Design review of a minibinder against a Hymenobacter rhodanese-related sulfurtransferase

The binder covered a sheet of strands on the target, a rhodanese-related sulfurtransferase from Hymenobacter. Aromatic and aliphatic side chains lay there among glycines and serines, bordered by loops and several acidic residues. Every structure and binding effect described here was computed, not measured.

Target sequence: MEILAWLQAWYVARCDGEWEFREGIKLLSVSNPGWSVEINVSDTPLEDARIPLTQFHQSATDWYGYFLEDALFVGSGDPAKLEIILQVFRSLIEDSLPVASSATGS

Starting binder, 84 residues: GKKEKKKRRNRKVASMLLSMLRQILELRKKAEKNGDDDDDDELEDIIQAAANMLQNLLSQFKRRAVEDGDDEIAEFLEAMLLAL

The two are predicted to dock like this:
Amino acid sequence: MEILAWLQAWYVARCDGEWEFREGIKLLSVSNPGWSVEINVSDTPLEDARIPLTQFHQSATDWYGYFLEDALFVGSGDPAKLEIILQVFRSLIEDSLPVASSATGS
Amino acid sequence: GKKEKKKRRNRKVASMLLSMLRQILELRKKAEKNGDDDDDDELEDIIQAAANMLQNLLSQFKRRAVEDGDDEIAEFLEAMLLAL
Repeated sequence: MEILAWLQAWYVARCDGEWEFREGIKLLSVSNPGWSVEINVSDTPLEDARIPLTQFHQSATDWYGYFLEDALFVGSGDPAKLEIILQVFRSLIEDSLPVASSATGS
Repeated sequence: GKKEKKKRRNRKVASMLLSMLRQILELRKKAEKNGDDDDDDELEDIIQAAANMLQNLLSQFKRRAVEDGDDEIAEFLEAMLLAL
């Protein structure tokens, strides 16, 4: 599934009349230049997870990073890094999904 | 309440960003001592990448602190922007 379609489907699944009023998803292009990503992961398996600031520096024009603190996923990157940041988020969500406890019968 | 949780997160993030600022300033000091060889250009480019990320994060969280009414943290983050 393409990352934008995945993010939209994830967002639809999160909307319950309450979650989306607690900041939801923020994607901003900023004047640095670059991208600012903030995603509320409360009411998800990631709610109590913590990821320290994780940084990738290749050059002044090739960089991104992210962290997870107190139910907020935060991403920052140069103008070409929006998709990579969202793919990191997707991976965190997909890796957090539990295997069904009855799967031993399969 | 909700206001206290937001301010606690703001403090944790501000502490994280201060640590990153200190690392960048230390690396800049080392790069100045080493002069103009090619390794210094690569190091300076990596330092600039980290500085660009920190500037973006500082601006991002200053905006959040203002929205949260957390003037103390907003001023602290602005001071870090000026020091960067």

The binder met this surface with two helices, chiefly the second. Each variant was made from, and compared with, the best design so far, called the template.

D45S shortened the binder's Asp45, which lay against target Ser59 and Ala60 and hydrogen-bonded to the Ala60 backbone. Grafting it onto the template left the predicted grip about the same, and it was not kept. Ser45 only grazed the target, suggesting that the aspartate's contacts were worth little.

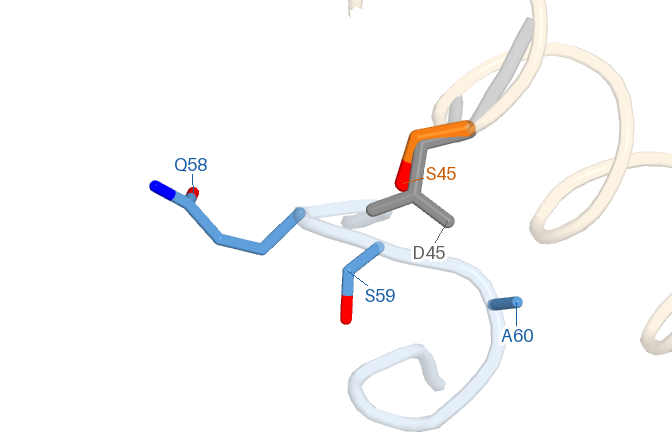
D45S beside target Gln58, Ser59 and Ala60, with the old side chain gray, the new one orange and target residues blue. Only one of the repeated predictions is pictured each time, with dashes for its possible hydrogen bonds; the text counts only contacts that most of the models share.

K6H+L57F changed the binder's Lys6, which brushed target Glu23 from the first helix, and Leu57, which rested on target Ser76 from the second. In the modelled complex, this variant bound more favorably and became the template. His6 made no lasting contact, while Phe57 reached across target Leu53, Phe67, Val74, Gly75 and Ser76. The ring probably filled a hydrophobic space that leucine had left open, although neither swap was tested alone.

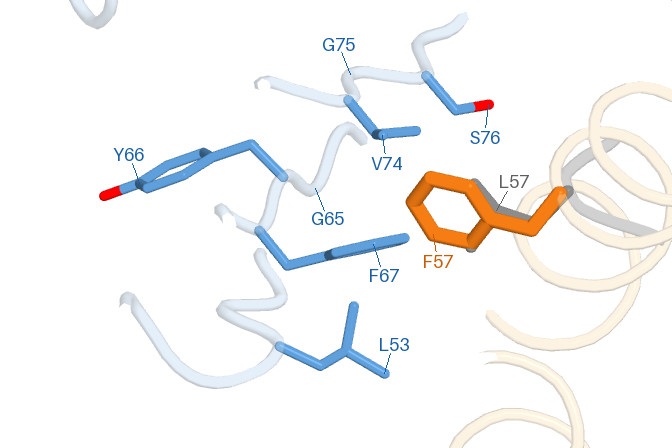
L57F among target Leu53, Phe67, Val74, Gly75 and Ser76.

M53S+Q55N replaced the binder's Met53, which lay across target Gln55, Trp63, Tyr64 and Gly65, and the binder's own Gln55, which skimmed target Asn32. Given these swaps, the binder was expected to bind worse, and both were dropped. Ser53 reached only target His57 and Trp63, while Asn55 stayed marginal. Losing methionine's cover over the sheet was the likelier cause.

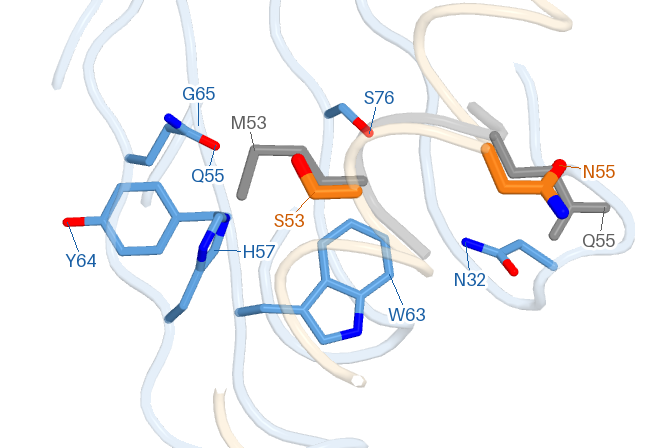
M53S+Q55N near target Asn32, Gln55, His57, Trp63 and Gly65.

N56W+R63Y altered two polar residues on the binder's second helix: Asn56, hydrogen-bonded to target Asn32 and Ser76, and Arg63, salt-bridged to target Glu38. The pair was flagged as much looser in prediction and set aside. Trp56 touched target Val30, Asn32, Pro33, Trp63 and Ser76, and Tyr63 found no stable partner. The added surface apparently could not repay the lost polar bonds.

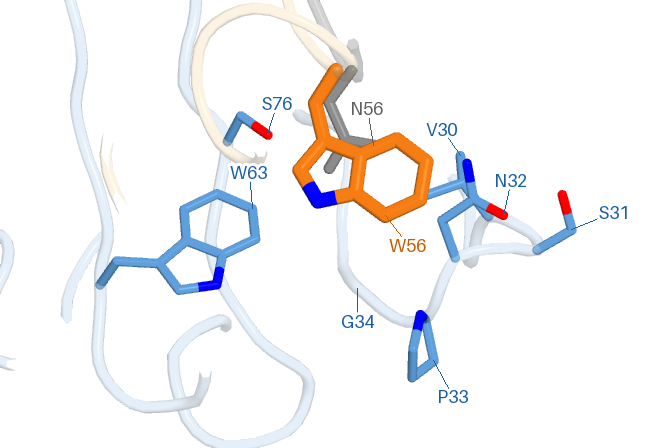
N56W with target Val30, Asn32, Pro33, Trp63 and Ser76.

R8E+F57Y reversed the charge of binder Arg8, which hardly reached target Asp70, and added a hydroxyl to binder Phe57, seated among target Leu53, Phe67 and Val74. Grafting both onto the template loosened its computed grip, so neither stayed. Glu8 had no steady contact. Tyr57 kept most of the ring's contacts and hydrogen-bonded to the backbone of target Gly65 and Tyr66, but burying a hydroxyl may have cost more than those bonds returned.

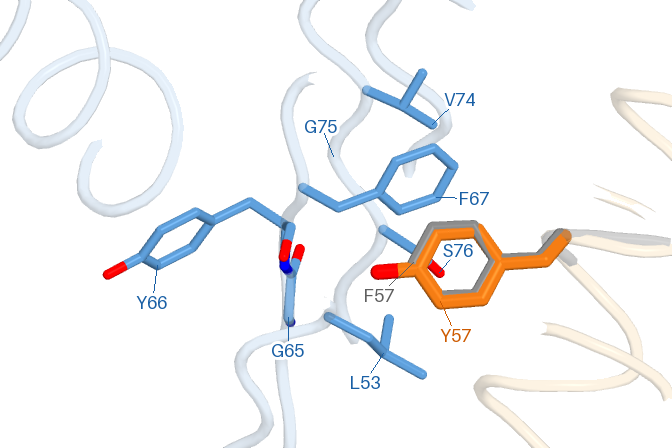
F57Y among target Leu53, Gly65, Tyr66, Phe67 and Val74.

M53R+E67L exchanged binder Met53, on the target strand around Trp63, and binder Glu67, which paired with target Lys26 close to the like-charged Glu23. The variant was computed to bind far less favorably than the template and was discarded. Arg53 hydrogen-bonded to target Gln55 and touched His57 and Trp63, but left Tyr64 and Gly65. Leu67 lay against target Glu23 and Lys26 with no salt bridge. Both a charge on a largely nonpolar patch and a nonpolar group among charges could have hurt.

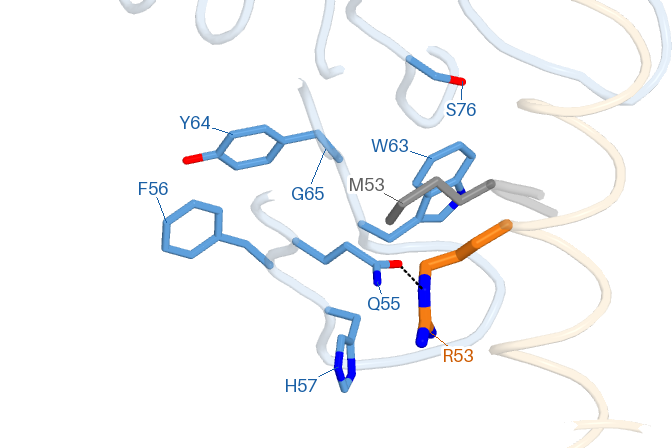
M53R with target Gln55, His57, Trp63, Tyr64 and Gly65.

R9H+D45Y changed binder Arg9, which lay along target Glu69, Asp70 and Leu72 and bonded to the Asp70 backbone, together with binder Asp45, beside target Ser59 and Ala60. With this pair, the binder was predicted to bind much worse, and the template stood. His9 bonded to the backbone of target Glu69 but no longer reached Leu72. Tyr45 preserved the aspartate's contacts, so suspicion fell mainly on losing arginine's length and charge at an acidic turn.

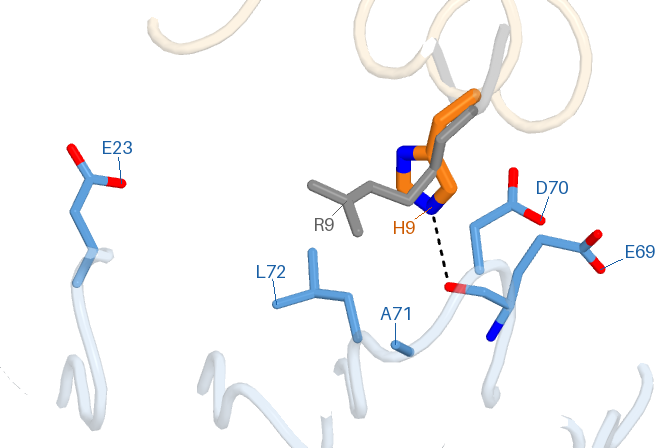
R9H beside target Glu69, Asp70 and Leu72.

R9E+F61L swapped the same arginine and binder Phe61, whose ring sat on target Phe67, Leu72 and Val74. Prediction flagged the variant as far looser, and it was not adopted. Glu9 put a negative charge next to target Asp70, and Leu61 lost steady contact altogether. Repulsion and an uncovered hydrophobic patch were both plausible causes, and their shares could not be separated.

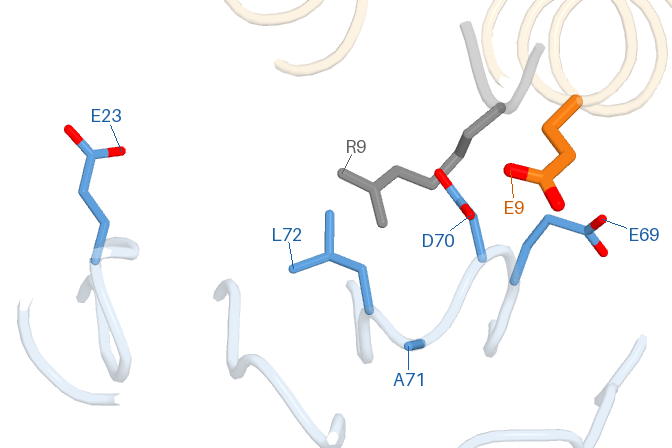
R9E near target Glu69, Asp70 and Leu72.

K12H replaced Lys12 on the binder's first helix, which formed salt bridges with target Glu69 and Asp70. This single swap weakened the template's modelled grip, so lysine remained. His12 hydrogen-bonded to both acids, but a mostly neutral ring probably could not match a full positive charge.

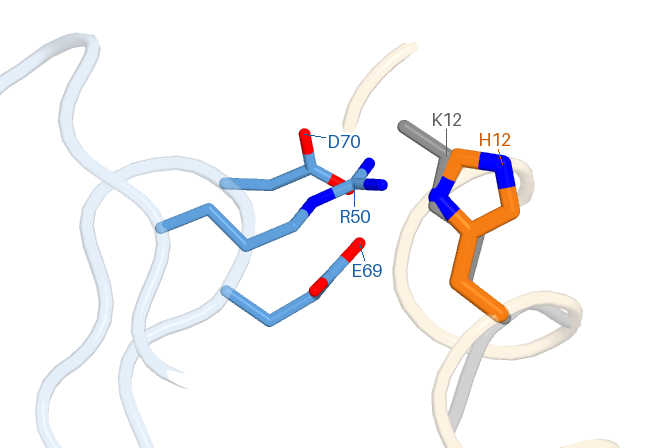
K12H beside target Glu69 and Asp70.

M53F put a ring in place of binder Met53, which covered target Gln55, Trp63, Tyr64 and Gly65. In the computed complex, the variant bound far less favorably and was dropped. Phe53 kept those partners and added target Leu53, so its own contacts did not explain the result. Binder Ile46 and Ala50 lost touch with target His57, hinting that the rigid ring disturbed the seating of the helix.

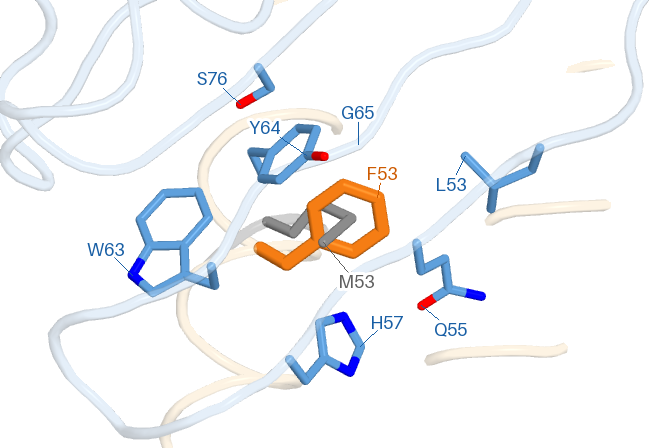
M53F among target Leu53, Gln55, His57, Trp63 and Gly65.

Q55D introduced an acid at binder Gln55, which only brushed target Asn32. Given this swap, the binder was expected to bind about as before, and the template was retained. Asp55 was just as peripheral, which probably explained the indifference.

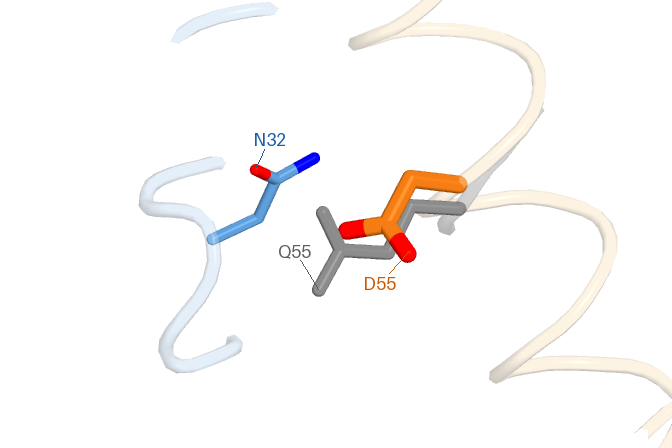
Q55D near target Asn32.

M16I+Q60S changed binder Met16, resting on target Leu53 and Phe67, and binder Gln60, hydrogen-bonded to target Ser36, Glu38 and the Val37 backbone. Its predicted binding was indistinguishable from the template's, and neither swap was carried forward. Ile16 touched target Leu53 and Glu69, and Ser60 kept only the bond to target Glu38. Either the lost contacts mattered little or the two swaps offset each other.

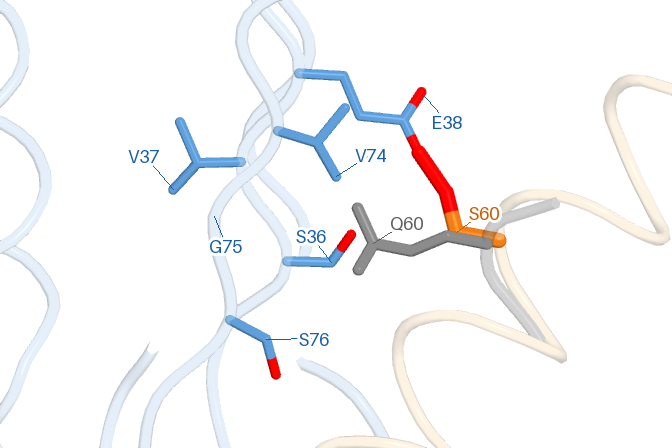
Q60S beside target Ser36, Val37 and Glu38.

F57L+R64Y took the binder's Phe57 ring off the patch around target Phe67 and Val74, and replaced binder Arg64, which was salt-bridged to target Glu23 and Glu38. Grafting them onto the template greatly loosened its predicted grip, and they were rejected. Leu57 again reached only target Ser76, while Tyr64 hydrogen-bonded to target Glu38 and touched Leu72. This fitted a need for the ring at position 57, though the lost salt bridges may have mattered too.

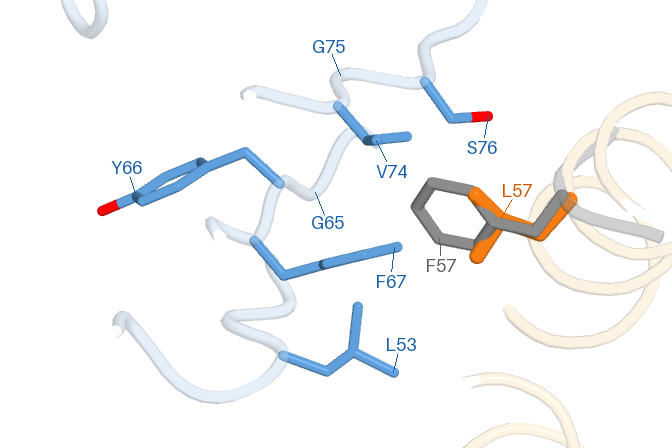
F57L among target Leu53, Phe67, Val74 and Ser76.

M16N+D45P altered binder Met16, on target Leu53 and Phe67, and binder Asp45, by target Ser59 and Ala60. This variant was predicted to bind less favorably than the template and was left behind. Pro45 held the existing contacts, whereas Asn16 scarcely reached target Arg50 and Glu69. The loss of nonpolar contact at position 16 seemed the likelier cause, though proline might also have affected the helix.

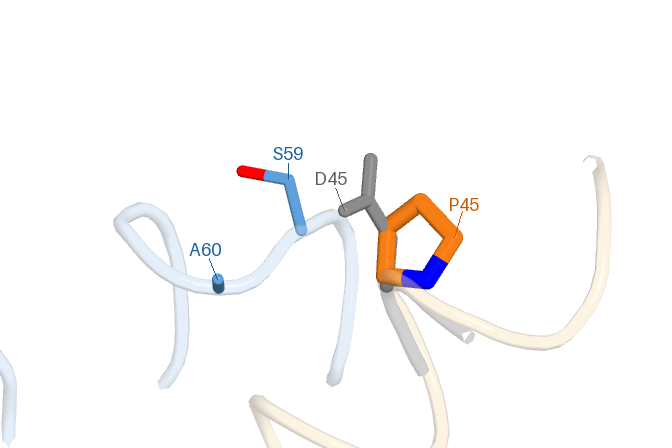
D45P beside target Ser59 and Ala60.

A49R enlarged binder Ala49, which was tucked against target His57 and Trp63. With arginine there, the binder was predicted to bind far worse, so alanine stayed. Arg49 hydrogen-bonded to target His57 and spread over Gln58, Ser59 and Ala60, but left Trp63, and binder Asp45 lost its hold on the target. The site probably lacked room for a long side chain.

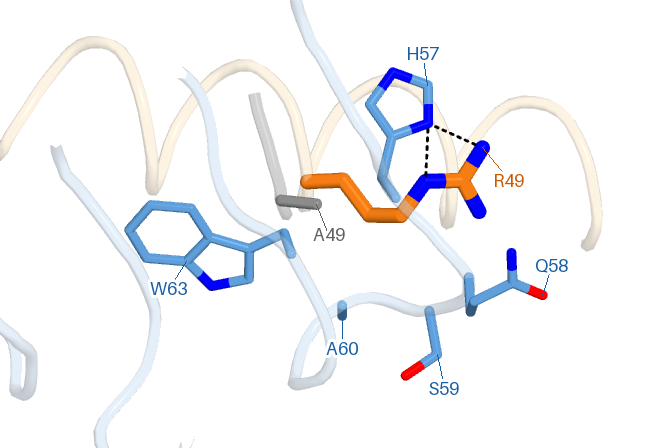
A49R with target His57, Gln58, Ser59, Ala60 and Trp63.

Q60A trimmed binder Gln60, the hydrogen-bond partner of target Ser36, Val37 and Glu38, to a methyl side chain. Prediction flagged it as tighter, and it became the template. Ala60 only grazed target Ser36 and Glu38, while binder Val13 gained contact with target Glu69 and binder Gln55 bonded to target Asn32. The contacts did not clearly explain the gain. Alanine's helix preference, which serine lacks, may have helped, and glutamine's bonds may not have repaid the cost of immobilizing it.

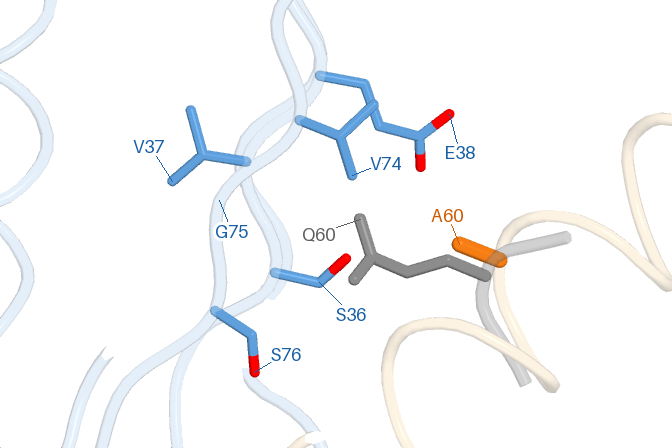
Q60A beside target Ser36, Val37 and Glu38.

The best design overall was K6H+L57F+Q60A. It was predicted to bind better than the start, with a confidently modelled interface.

Final sequence: GKKEKHKRRNRKVASMLLSMLRQILELRKKAEKNGDDDDDDELEDIIQAAANMLQNFLSAFKRRAVEDGDDEIAEFLEAMLLAL

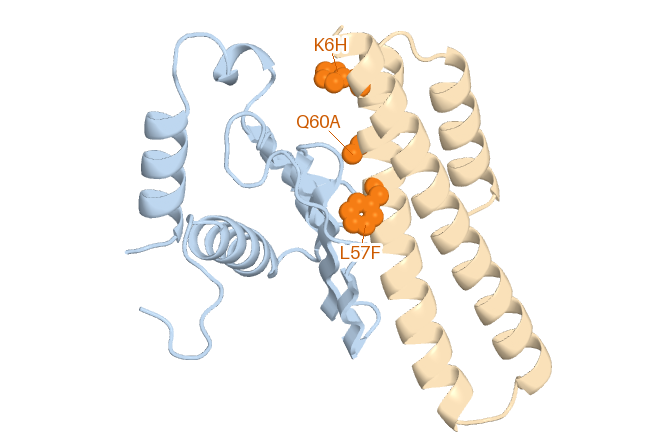
The whole final complex, with the target pale blue, the binder pale orange and the side chains of K6H+L57F+Q60A as orange spheres.

The predictions favored a binder with a closely fitted nonpolar center: Phe57 and Phe61 over target Phe67 and Val74, flexible Met53 and small Ala49 against target Trp63, and probably a hydrophobic residue at position 16. Around it they favored positive Arg9 and Lys12 at target Glu69 and Asp70, Arg64 near target Glu38, and Asn56 bonding to target Asn32 and Ser76. Of these preferences, only those at positions 12, 49 and 53 rested on single swaps. Alanine outperformed glutamine at binder position 60, while positions 45 and 55 tolerated serine and aspartate, respectively. The predictions argued against bulk at 49, replacing the methionine at 53, leucine or tyrosine at 57, and removing positive charge opposite the target's acidic turn, even where the new side chain offered extra contacts or hydrogen bonds.